Designing a nanobody against a Bacteroidales Fic-like domain protein

This site asks a binder to cover nonpolar side chains that lie among glutamates, whose charges are costly to take out of water. It is a mostly helical surface on a Bacteroidales protein containing a Fic-like C-terminal domain (Fic stands for filamentation induced by cAMP), and the binder is a nanobody. Every structure and outcome here reflects how a predictive model sees the interface, and none was measured in a lab.

Target sequence, possibly a single domain of the protein: MELLIQKMEDSYMTMRNMADVCDIKDLKYFRESYITPALEEGLIERLYPNQPKHPKQQYRLTEMAKEWLTSNAK

Starting nanobody: QVQLVESGGGLVQAGGSLRLSCAASGFTDGIKMMAWFRRAPGKEREFVAAITVKRGYPFYTDSVKGRFTISRDHAKNTVSLQMNSLRPEDTAVYYCAAQVPDESEGGPVYRDYWGQGTRVTVSA

Computed backbone of the complex, before any changes:
């Protein structure tokens, strides 16, 4: 979980872009093990929240997740 | 709306301990994370610790790791911050925050709610 958050940029990213920065090739595994838990815990949020399957769906860090990252980046 | 009430602040000598509590009331079903922030005089607010609601994963800023412990009682919607080995640098007003979905702007973005703060003073 922390690996995903540490690798994300302060911007919307596609699931493929996120998996690429984490060096994970299996998108089904990545969605189930990273995306879904991060959404459930309030660490990331969807660009199109009412359309989970939107063909241009993207994700970004929530403000709380960014505050944690920036507190440690000094 | 969510209301947050902090308690437990005070004056303590360096090396001492304090336990802060934050009680959430109102519409609490949407809370995803609860957190503590602090603001020292003349400085910007900084993140201290957070805990996720569902799995209870804690997050800490590096300067408090090993000294502070965040915990949450889901049944009572209360978050606590146990502060041990306090240093003068920990002197600040400590704010409780809750992360809640806000769908009023065309989709779920998260809005943070804030308490009024509780003062912690650590004397040398």
């Amino acid at each position: 979980m922390e690996l995903l958050i540490q690798k994300m940029e302060d911007s919307y990213m596609t699931m493929r872009n996120m998996a690429d920065v984490c060096d994970i090739k299996d998108l089904k595994y990545f969605r189930e093990s990273y995306i879904t838990p991060a959404l459930e815990e309030g660490l990331i949020e969807r660009l199109y929240p009412n359309q989970p399957k939107h063909p241009k769906q993207q994700y970004r860090l929530t403000e709380m997740a960014k505050e944690w990252l920036t507190s440690n980046a000094k | 709306q969510v209301q947050l009430v902090e308690s437990g602040g005070g004056l303590v000598q360096a090396g001492g301990s304090l336990r802060l509590s934050c009680a959430a009331s109102g519409f609490t079903d949407g809370i995803k994370m609860m957190a503590w922030f602090r603001r020292a005089p003349g400085k910007e607010r900084e993140f201290v610790a957070a805990i996720t609601v569902k799995r209870g994963y804690p997050f800490y800023t590096d300067s408090v790791k090993g000294r502070f412990t965040i915990s949450r009682d889901h049944a009572k919607n209360t978050v606590s911050l146990q502060m041990n080995s306090l240093r003068p640098e920990d002197t600040a007003v400590y704010y409780c925050a809750a992360q809640v979905p806000d769908e009023s702007e065309g989709g779920p973005v998260y809005r943070d709610y804030w308490g009024q703060g509780t003062r912690v003073t650590v004397s040398a």

Numbering is sequential along each chain and follows no antibody scheme. Each variant is made from and compared with the parent, the best design so far.

The edit A35K puts lysine in CDR1, where the nanobody's Ala35 rests against target Met64. This variant is predicted to bind worse. It has no reliable placement on the target, so its contacts are unknown, but a long, charged side chain probably fits poorly where a methyl group meets methionine.

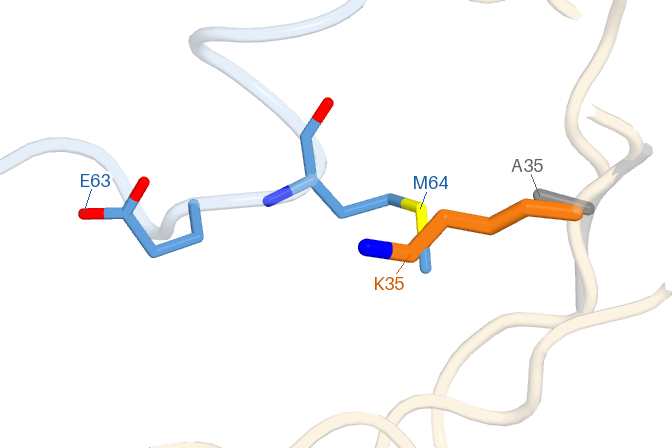
A35K overlaid on the parent's pose, with the old side chain in gray, the new one in orange, and target Glu63 and Met64 in blue. These views use one predicted model apiece and draw its polar contacts as dashes; the text goes by what most predictions agree on, which may be fewer bonds.

In CDR2, Thr52 lies against target Glu41 and hydrogen bonds to it. T52V exchanges its hydroxyl for a methyl group, and the edit is predicted to destabilize the complex. The binding geometry becomes uncertain. Since valine is about the size of threonine, the lost hydrogen bond is the likely cause.

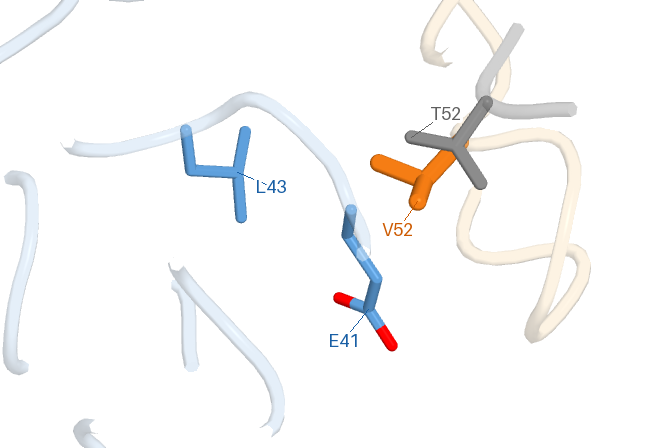
T52V beside target Glu41 and Leu43.

T52Y replaces that same partner of target Glu41 with an aromatic residue, while K32N changes a CDR1 lysine that touches target Gly42. The pair is predicted to bind worse, and no dependable arrangement emerges. Tyrosine may hold its hydroxyl too far out to stand in for threonine, although the loss of the lysine could also matter.

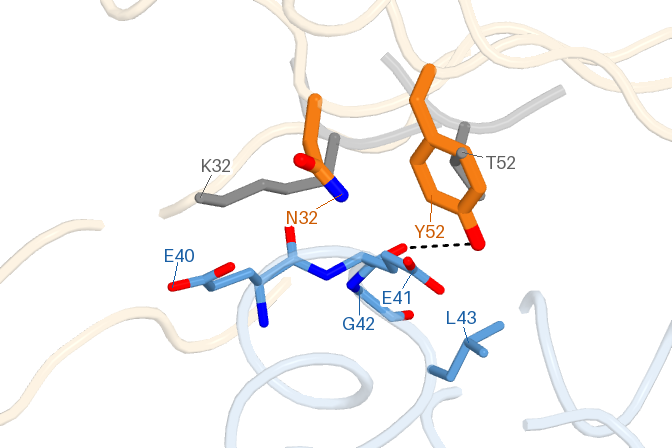
K32N and T52Y with target Glu40, Glu41, Gly42 and Leu43.

G56A and Y57F alter neighboring CDR2 residues that only graze target Glu41. Together they are predicted to destabilize the complex, leaving the nanobody's position in doubt. Such light contacts do not explain the result. The loop may need glycine's backbone freedom or tyrosine's hydroxyl.

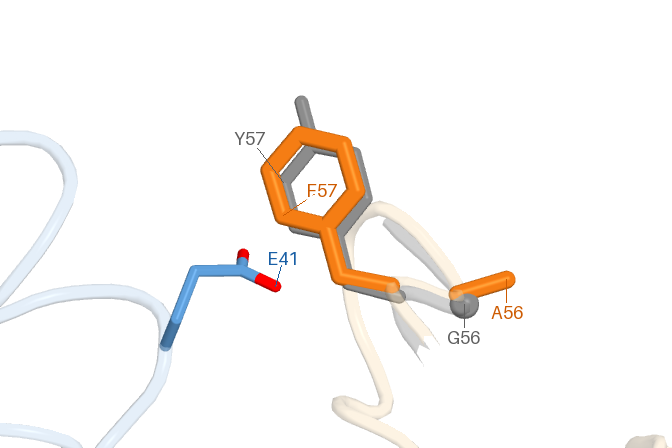
G56A and Y57F near target Glu41.

K54R keeps the positive charge of CDR2 Lys54, which leans on target Glu40 and forms a salt bridge with it. The arginine variant is predicted to bind worse. Its contacts cannot be assigned with confidence, but the result suggests that charge alone does not satisfy this position, and that arginine's broad, flat tip may fit less well.

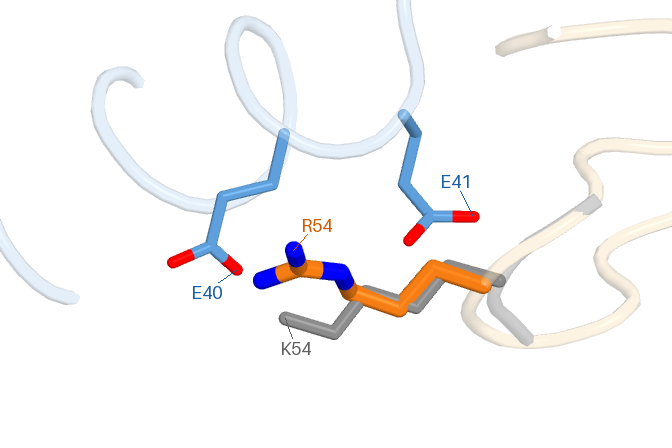
K54R with target Glu40 and Glu41.

Y110R and D112W both fall in CDR3. Tyr110 lies on target Glu45 and Thr62 and makes a backbone hydrogen bond to that glutamate, whereas Asp112 just brushes target Glu63 and Met64. Predicted binding is worse, with no settled position for the nanobody. Losing the tyrosine ring or making room for tryptophan could each be responsible.

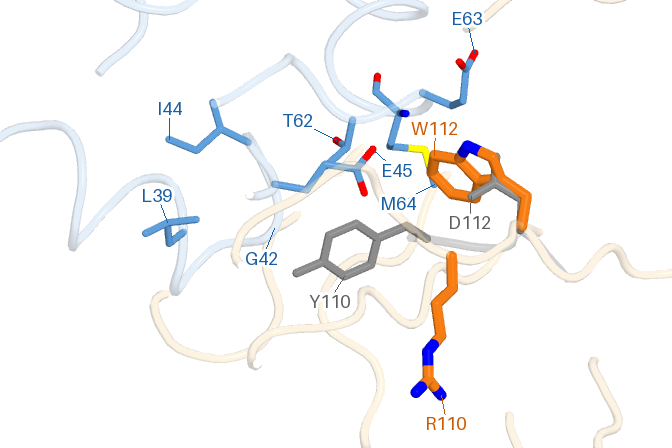
Y110R and D112W overlaid on the parent's pose, with target Leu39, Gly42, Ile44, Glu45, Thr62, Glu63 and Met64.

T52D changes the threonine bonded to target Glu41, and D112S shortens the aspartate near target Glu63 and Met64. This combination is predicted to destabilize the complex and yields no trustworthy contacts. Repulsion between the new Asp52 and target Glu41 is plausible, though the serine's part cannot be separated out. The starting design remains the parent.

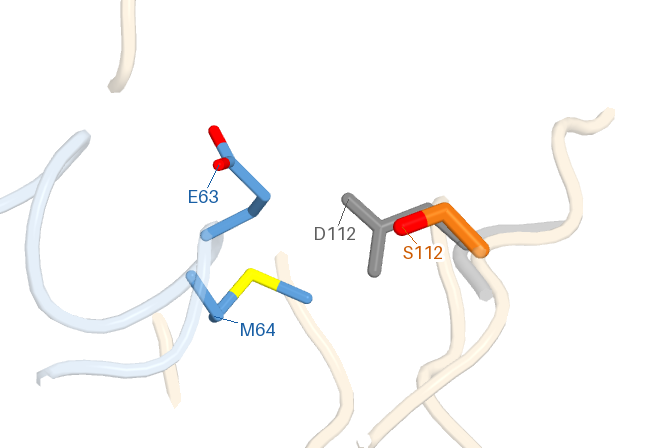
D112S overlaid on the parent's pose, next to target Glu63 and Met64.

M33H replaces a CDR1 methionine that sits against target Leu43 and Met64, and A98L enlarges a CDR3 alanine that scarcely reaches target Met64. The variant is predicted to bind about as well as the parent and is not kept. The nanobody shifts, so that its His33 hydrogen bonds to the backbone of target Glu41 and meets Gly42, Met64 and Trp68, while its Leu98 finds no lasting partner. Nanobody Lys32, Ala50 and Thr52 gain contacts, but Ala35 leaves target Met64, and framework Phe37 and Phe47 leave target Glu67. The gains and losses appear to cancel.

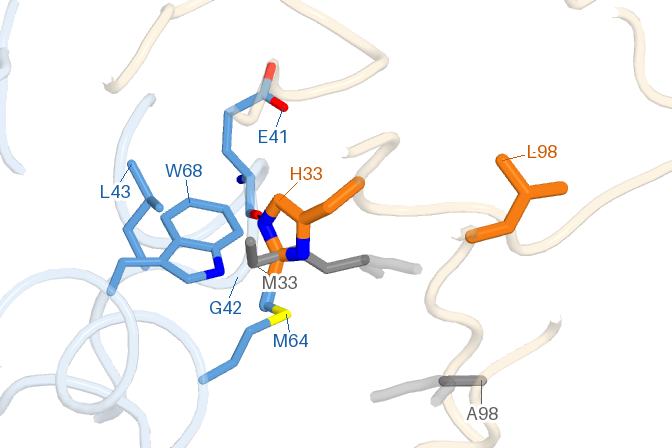
M33H and A98L with target Glu41, Gly42, Leu43, Met64 and Trp68.

K54L removes the CDR2 salt bridge to target Glu40, and G107Q adds a side chain to a CDR3 glycine that skims target Pro49. This variant is predicted to bind better and becomes the parent. Leu54 lies against target Glu40 and Glu41, while Gln107 makes no consistent contact. Glutamate has nonpolar carbons below its charged tip, and leucine may cover these well enough to outweigh an exposed salt bridge. The edits arrive together, however, so neither can take the credit alone.

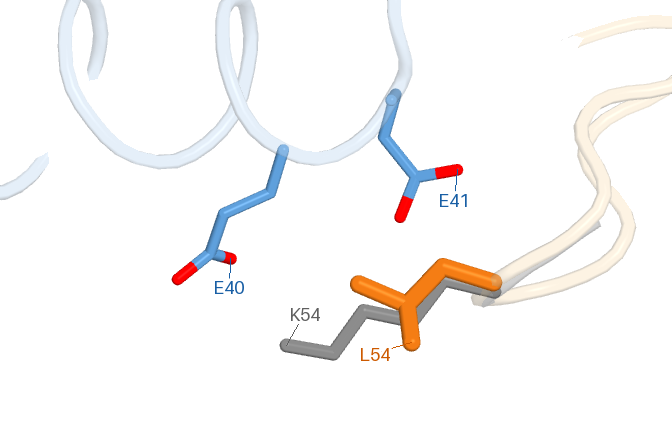
K54L beside target Glu40 and Glu41.

L54H now changes the leucine on target Glu40 and Glu41, and Y110G removes the CDR3 ring that in this parent covers target Gly42, Glu45 and Thr62. The edits are predicted to destabilize the complex severely, and the nanobody can no longer be placed reliably. Glycine probably leaves a gap and loosens the loop, while histidine may also be a poor substitute for leucine.

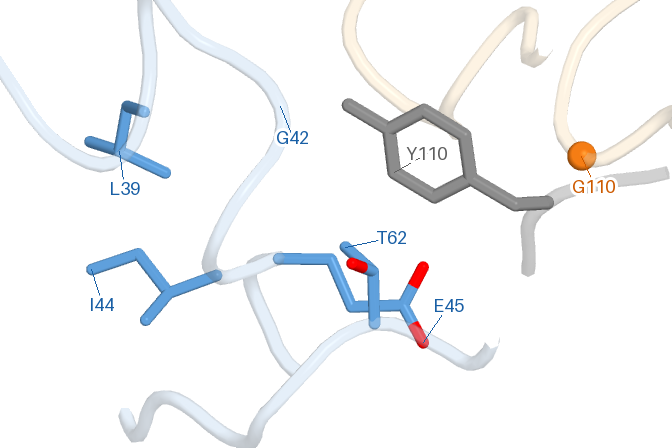
Y110G with target Leu39, Gly42, Ile44, Glu45 and Thr62.

P101L and S104D change CDR3 residues that have no regular contact with the target. The resulting nanobody is predicted to bind far better, and both edits are carried forward. Neither Leu101 nor Asp104 holds a target contact, so direct interactions do not explain the gain. Replacing the proline, adding the aspartate, or both may help the loop adopt a shape that suits the site.

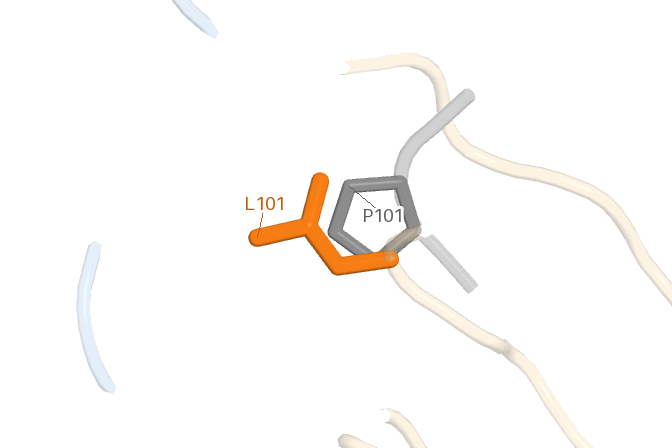
P101L, with no target residue close enough to be drawn.

Q107T shortens CDR3 Gln107, which lightly touches target Pro49 and Asn50 in this parent. Predicted binding is essentially unchanged, so glutamine stays. Thr107 forms a hydrogen bond to target Asn50, but a bond at this edge of the site may be worth little more than the bonds to water it replaces.

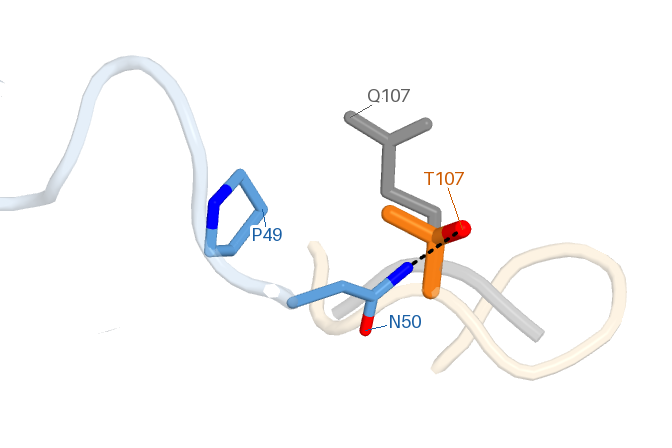
Q107T near target Pro49 and Asn50.

D112L puts leucine in place of the CDR3 aspartate at the fringe of target Glu63 and Met64. The edit is predicted to stabilize the complex and joins the parent. Leu112 settles against target Glu63, and nanobody Ala50 now meets target Met64. Nanobody Gln99 trades its packing on target Gly42 for packing on Thr62 and a hydrogen bond to the Met64 backbone, while nanobody Lys32 loses a bond to the backbone of target Glu40. The benefit probably comes from removing a negative charge near a glutamate and supplying a moderately sized nonpolar surface instead.

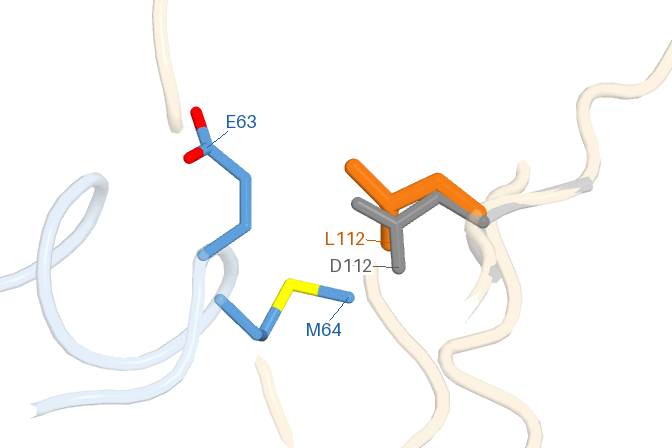
D112L with target Glu63 and Met64.

M33I introduces a branched side chain where CDR1 Met33 spans target Leu43 and Met64. The variant is predicted to bind neither better nor worse, and the parent is retained. Ile33 keeps only the Met64 contact. Framework Thr61 gains a hydrogen bond to the backbone of target Ser71, while nanobody Ala50 and Gln99 lose their packing on target Met64 and Thr62, respectively. As with histidine here, the interface seems able to adjust.

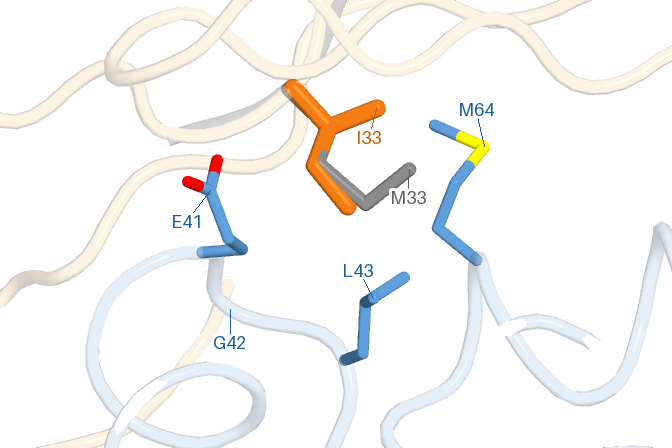
M33I among target Glu41, Gly42, Leu43 and Met64.

F59H changes the ring of CDR2 Phe59, which nestles among target Glu2, Ile5, Leu43 and Trp68. With histidine, the nanobody is predicted to bind far worse. His59 still touches target Trp68 and adds a hydrogen bond to Asn72, but it loses the other partners. Framework Tyr60 and Thr61 also lose hydrogen bonds to target Trp68 and Ser71, respectively, and nanobody Ala50 leaves target Met64. A smaller, more polar ring apparently cannot fill this largely hydrophobic patch or hold its neighbors in place.

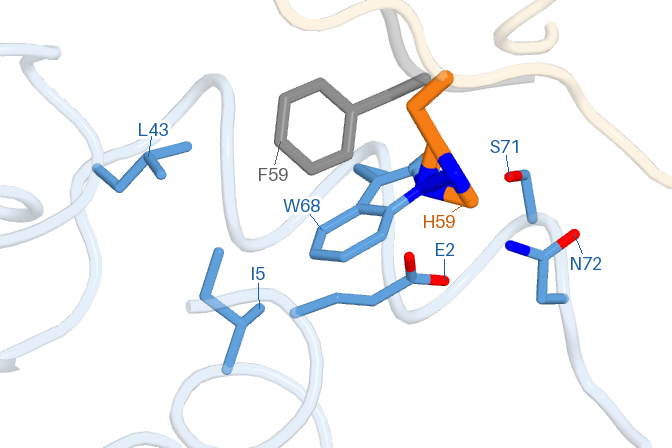
F59H with target Glu2, Ile5, Leu43, Trp68, Ser71 and Asn72.

Q99S and Q107I replace two CDR3 glutamines. Gln99 rests on target Thr62 and Met64, with hydrogen bonds to Thr62 and to the backbone of Gly42 and Met64. In this parent, nanobody Gln107 lies on target Pro49 and bonds to Asn50. The edits leave the predicted stability of the complex about the same and are not adopted. Ser99 retains only the packing on target Met64, and Ile107 hardly reaches its former partners. Nanobody Lys32 picks up target Gly42, while nanobody Leu54 and Gly106 lose their contacts with target Glu40 and Asn50. The glutamines' hydrogen bonds may contribute little overall, unless the edits offset each other.

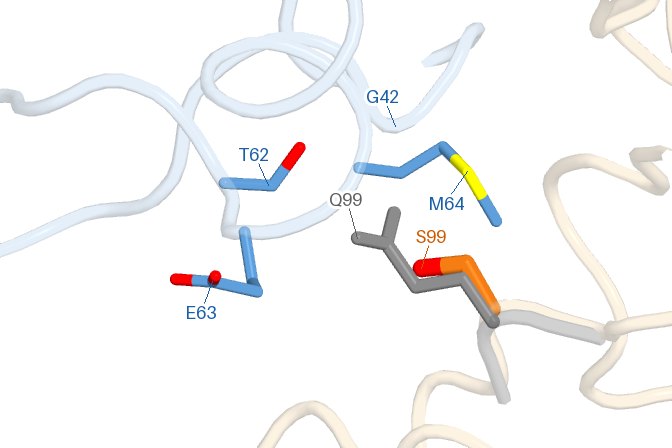
Q99S beside target Gly42, Thr62, Glu63 and Met64.

M33I returns alongside E103Y, changing both the methionine on target Leu43 and Met64 and a CDR3 glutamate with no stable target contact. This variant is predicted to bind much like the parent, which stays in place. Ile33 again touches only target Met64, with the same packing lost at nanobody Ala50 and Gln99. Tyr103 does not engage the target, which probably explains why adding it makes little difference.

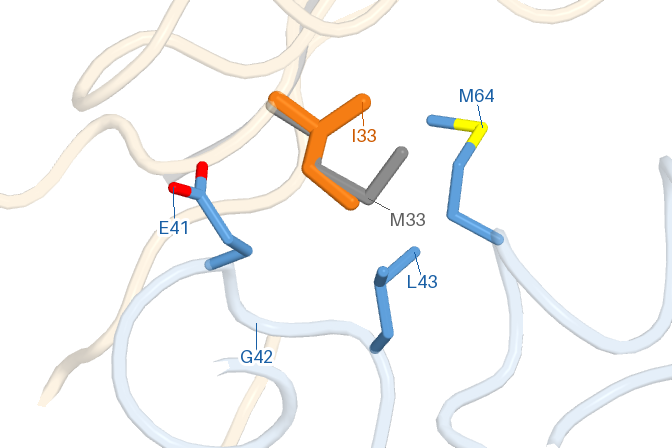
M33I in the variant that also carries E103Y, with target Glu41, Gly42, Leu43 and Met64.

F59D puts an acid in place of the ring that meets target Glu2, Ile5, Leu43 and Trp68, and G106K replaces a CDR3 glycine whose backbone bonds to target Asn50. These edits are predicted to destabilize the complex greatly. Asp59 sits near the like charge of target Glu2, and Lys106 only grazes target Asn50. Nanobody Phe47 leaves target Glu67 and Ser71, and nanobody Ala50 leaves target Met64. New contacts, including salt bridges from framework Glu44 and Arg45 to target Lys74 and Glu67, do not compensate. Given the result with F59H, the missing phenyl ring is a likely cause, compounded by repulsion, though G106K may contribute.

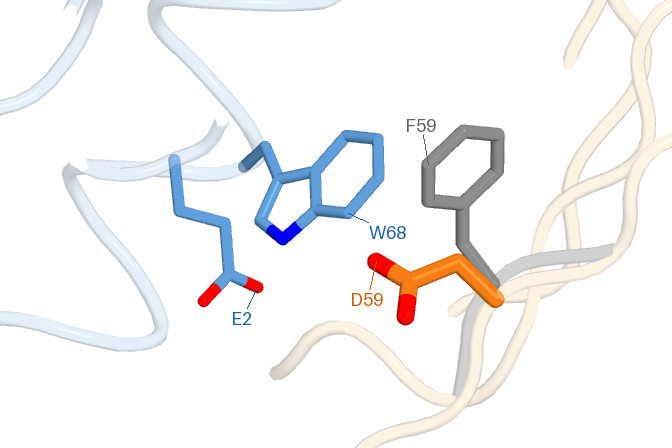
F59D with target Glu2 and Trp68, shown with the parent overlaid on the variant's pose.

The best design overall is the one reached with D112L, which also carries K54L, P101L, S104D and G107Q. It is predicted to bind far better than the starting nanobody, and its interface is modelled with confidence.

Final nanobody: QVQLVESGGGLVQAGGSLRLSCAASGFTDGIKMMAWFRRAPGKEREFVAAITVLRGYPFYTDSVKGRFTISRDHAKNTVSLQMNSLRPEDTAVYYCAAQVLDEDEGQPVYRLYWGQGTRVTVSA

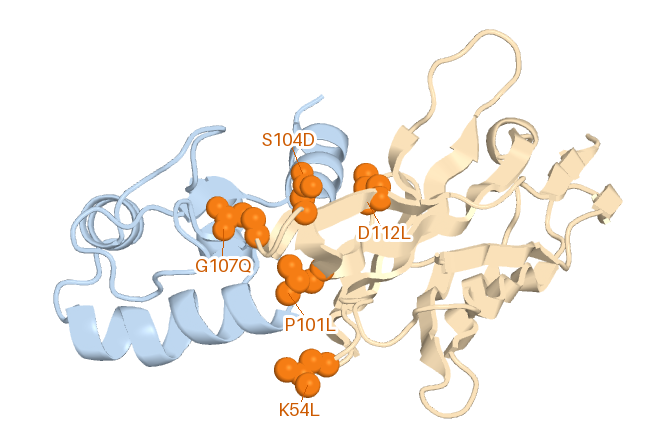
The whole final complex, with the target in pale blue, the nanobody in pale orange, and the side chains that differ from the start as orange spheres.

The predictions favor a binder that covers this target's nonpolar residues with nonpolar side chains. The clearest case is nanobody Phe59, against target Ile5, Leu43 and Trp68. Around target Met64, the favored design keeps small residues at positions 35 and 50 together with framework Phe37, while Phe47 extends the contact along the helix. Position 33 is more forgiving, accepting isoleucine, or histidine in company with A98L.

At the acidic edges, the predictions favor fit over simply adding positive charge. Target Glu40 and Glu41 are best met by a small hydroxyl-bearing side chain at nanobody position 52 and leucine at 54, with Arg55 supplying salt bridges and Gly56 and Tyr57 left intact. In CDR3, leucine at 112 is preferred to aspartate beside target Glu63, and Tyr110 appears worth keeping, although it is only ever replaced alongside another edit. The loop also does much better with Leu101 and Asp104 as a pair, even without steady contacts from either.

The predictions disfavor a polar or charged replacement for nanobody Phe59, lysine at position 35, arginine at 54, the loss of Thr52, and acidic side chains close to the target's glutamates. An extra hydrogen bond toward target Asn50 is not, by itself, expected to strengthen binding.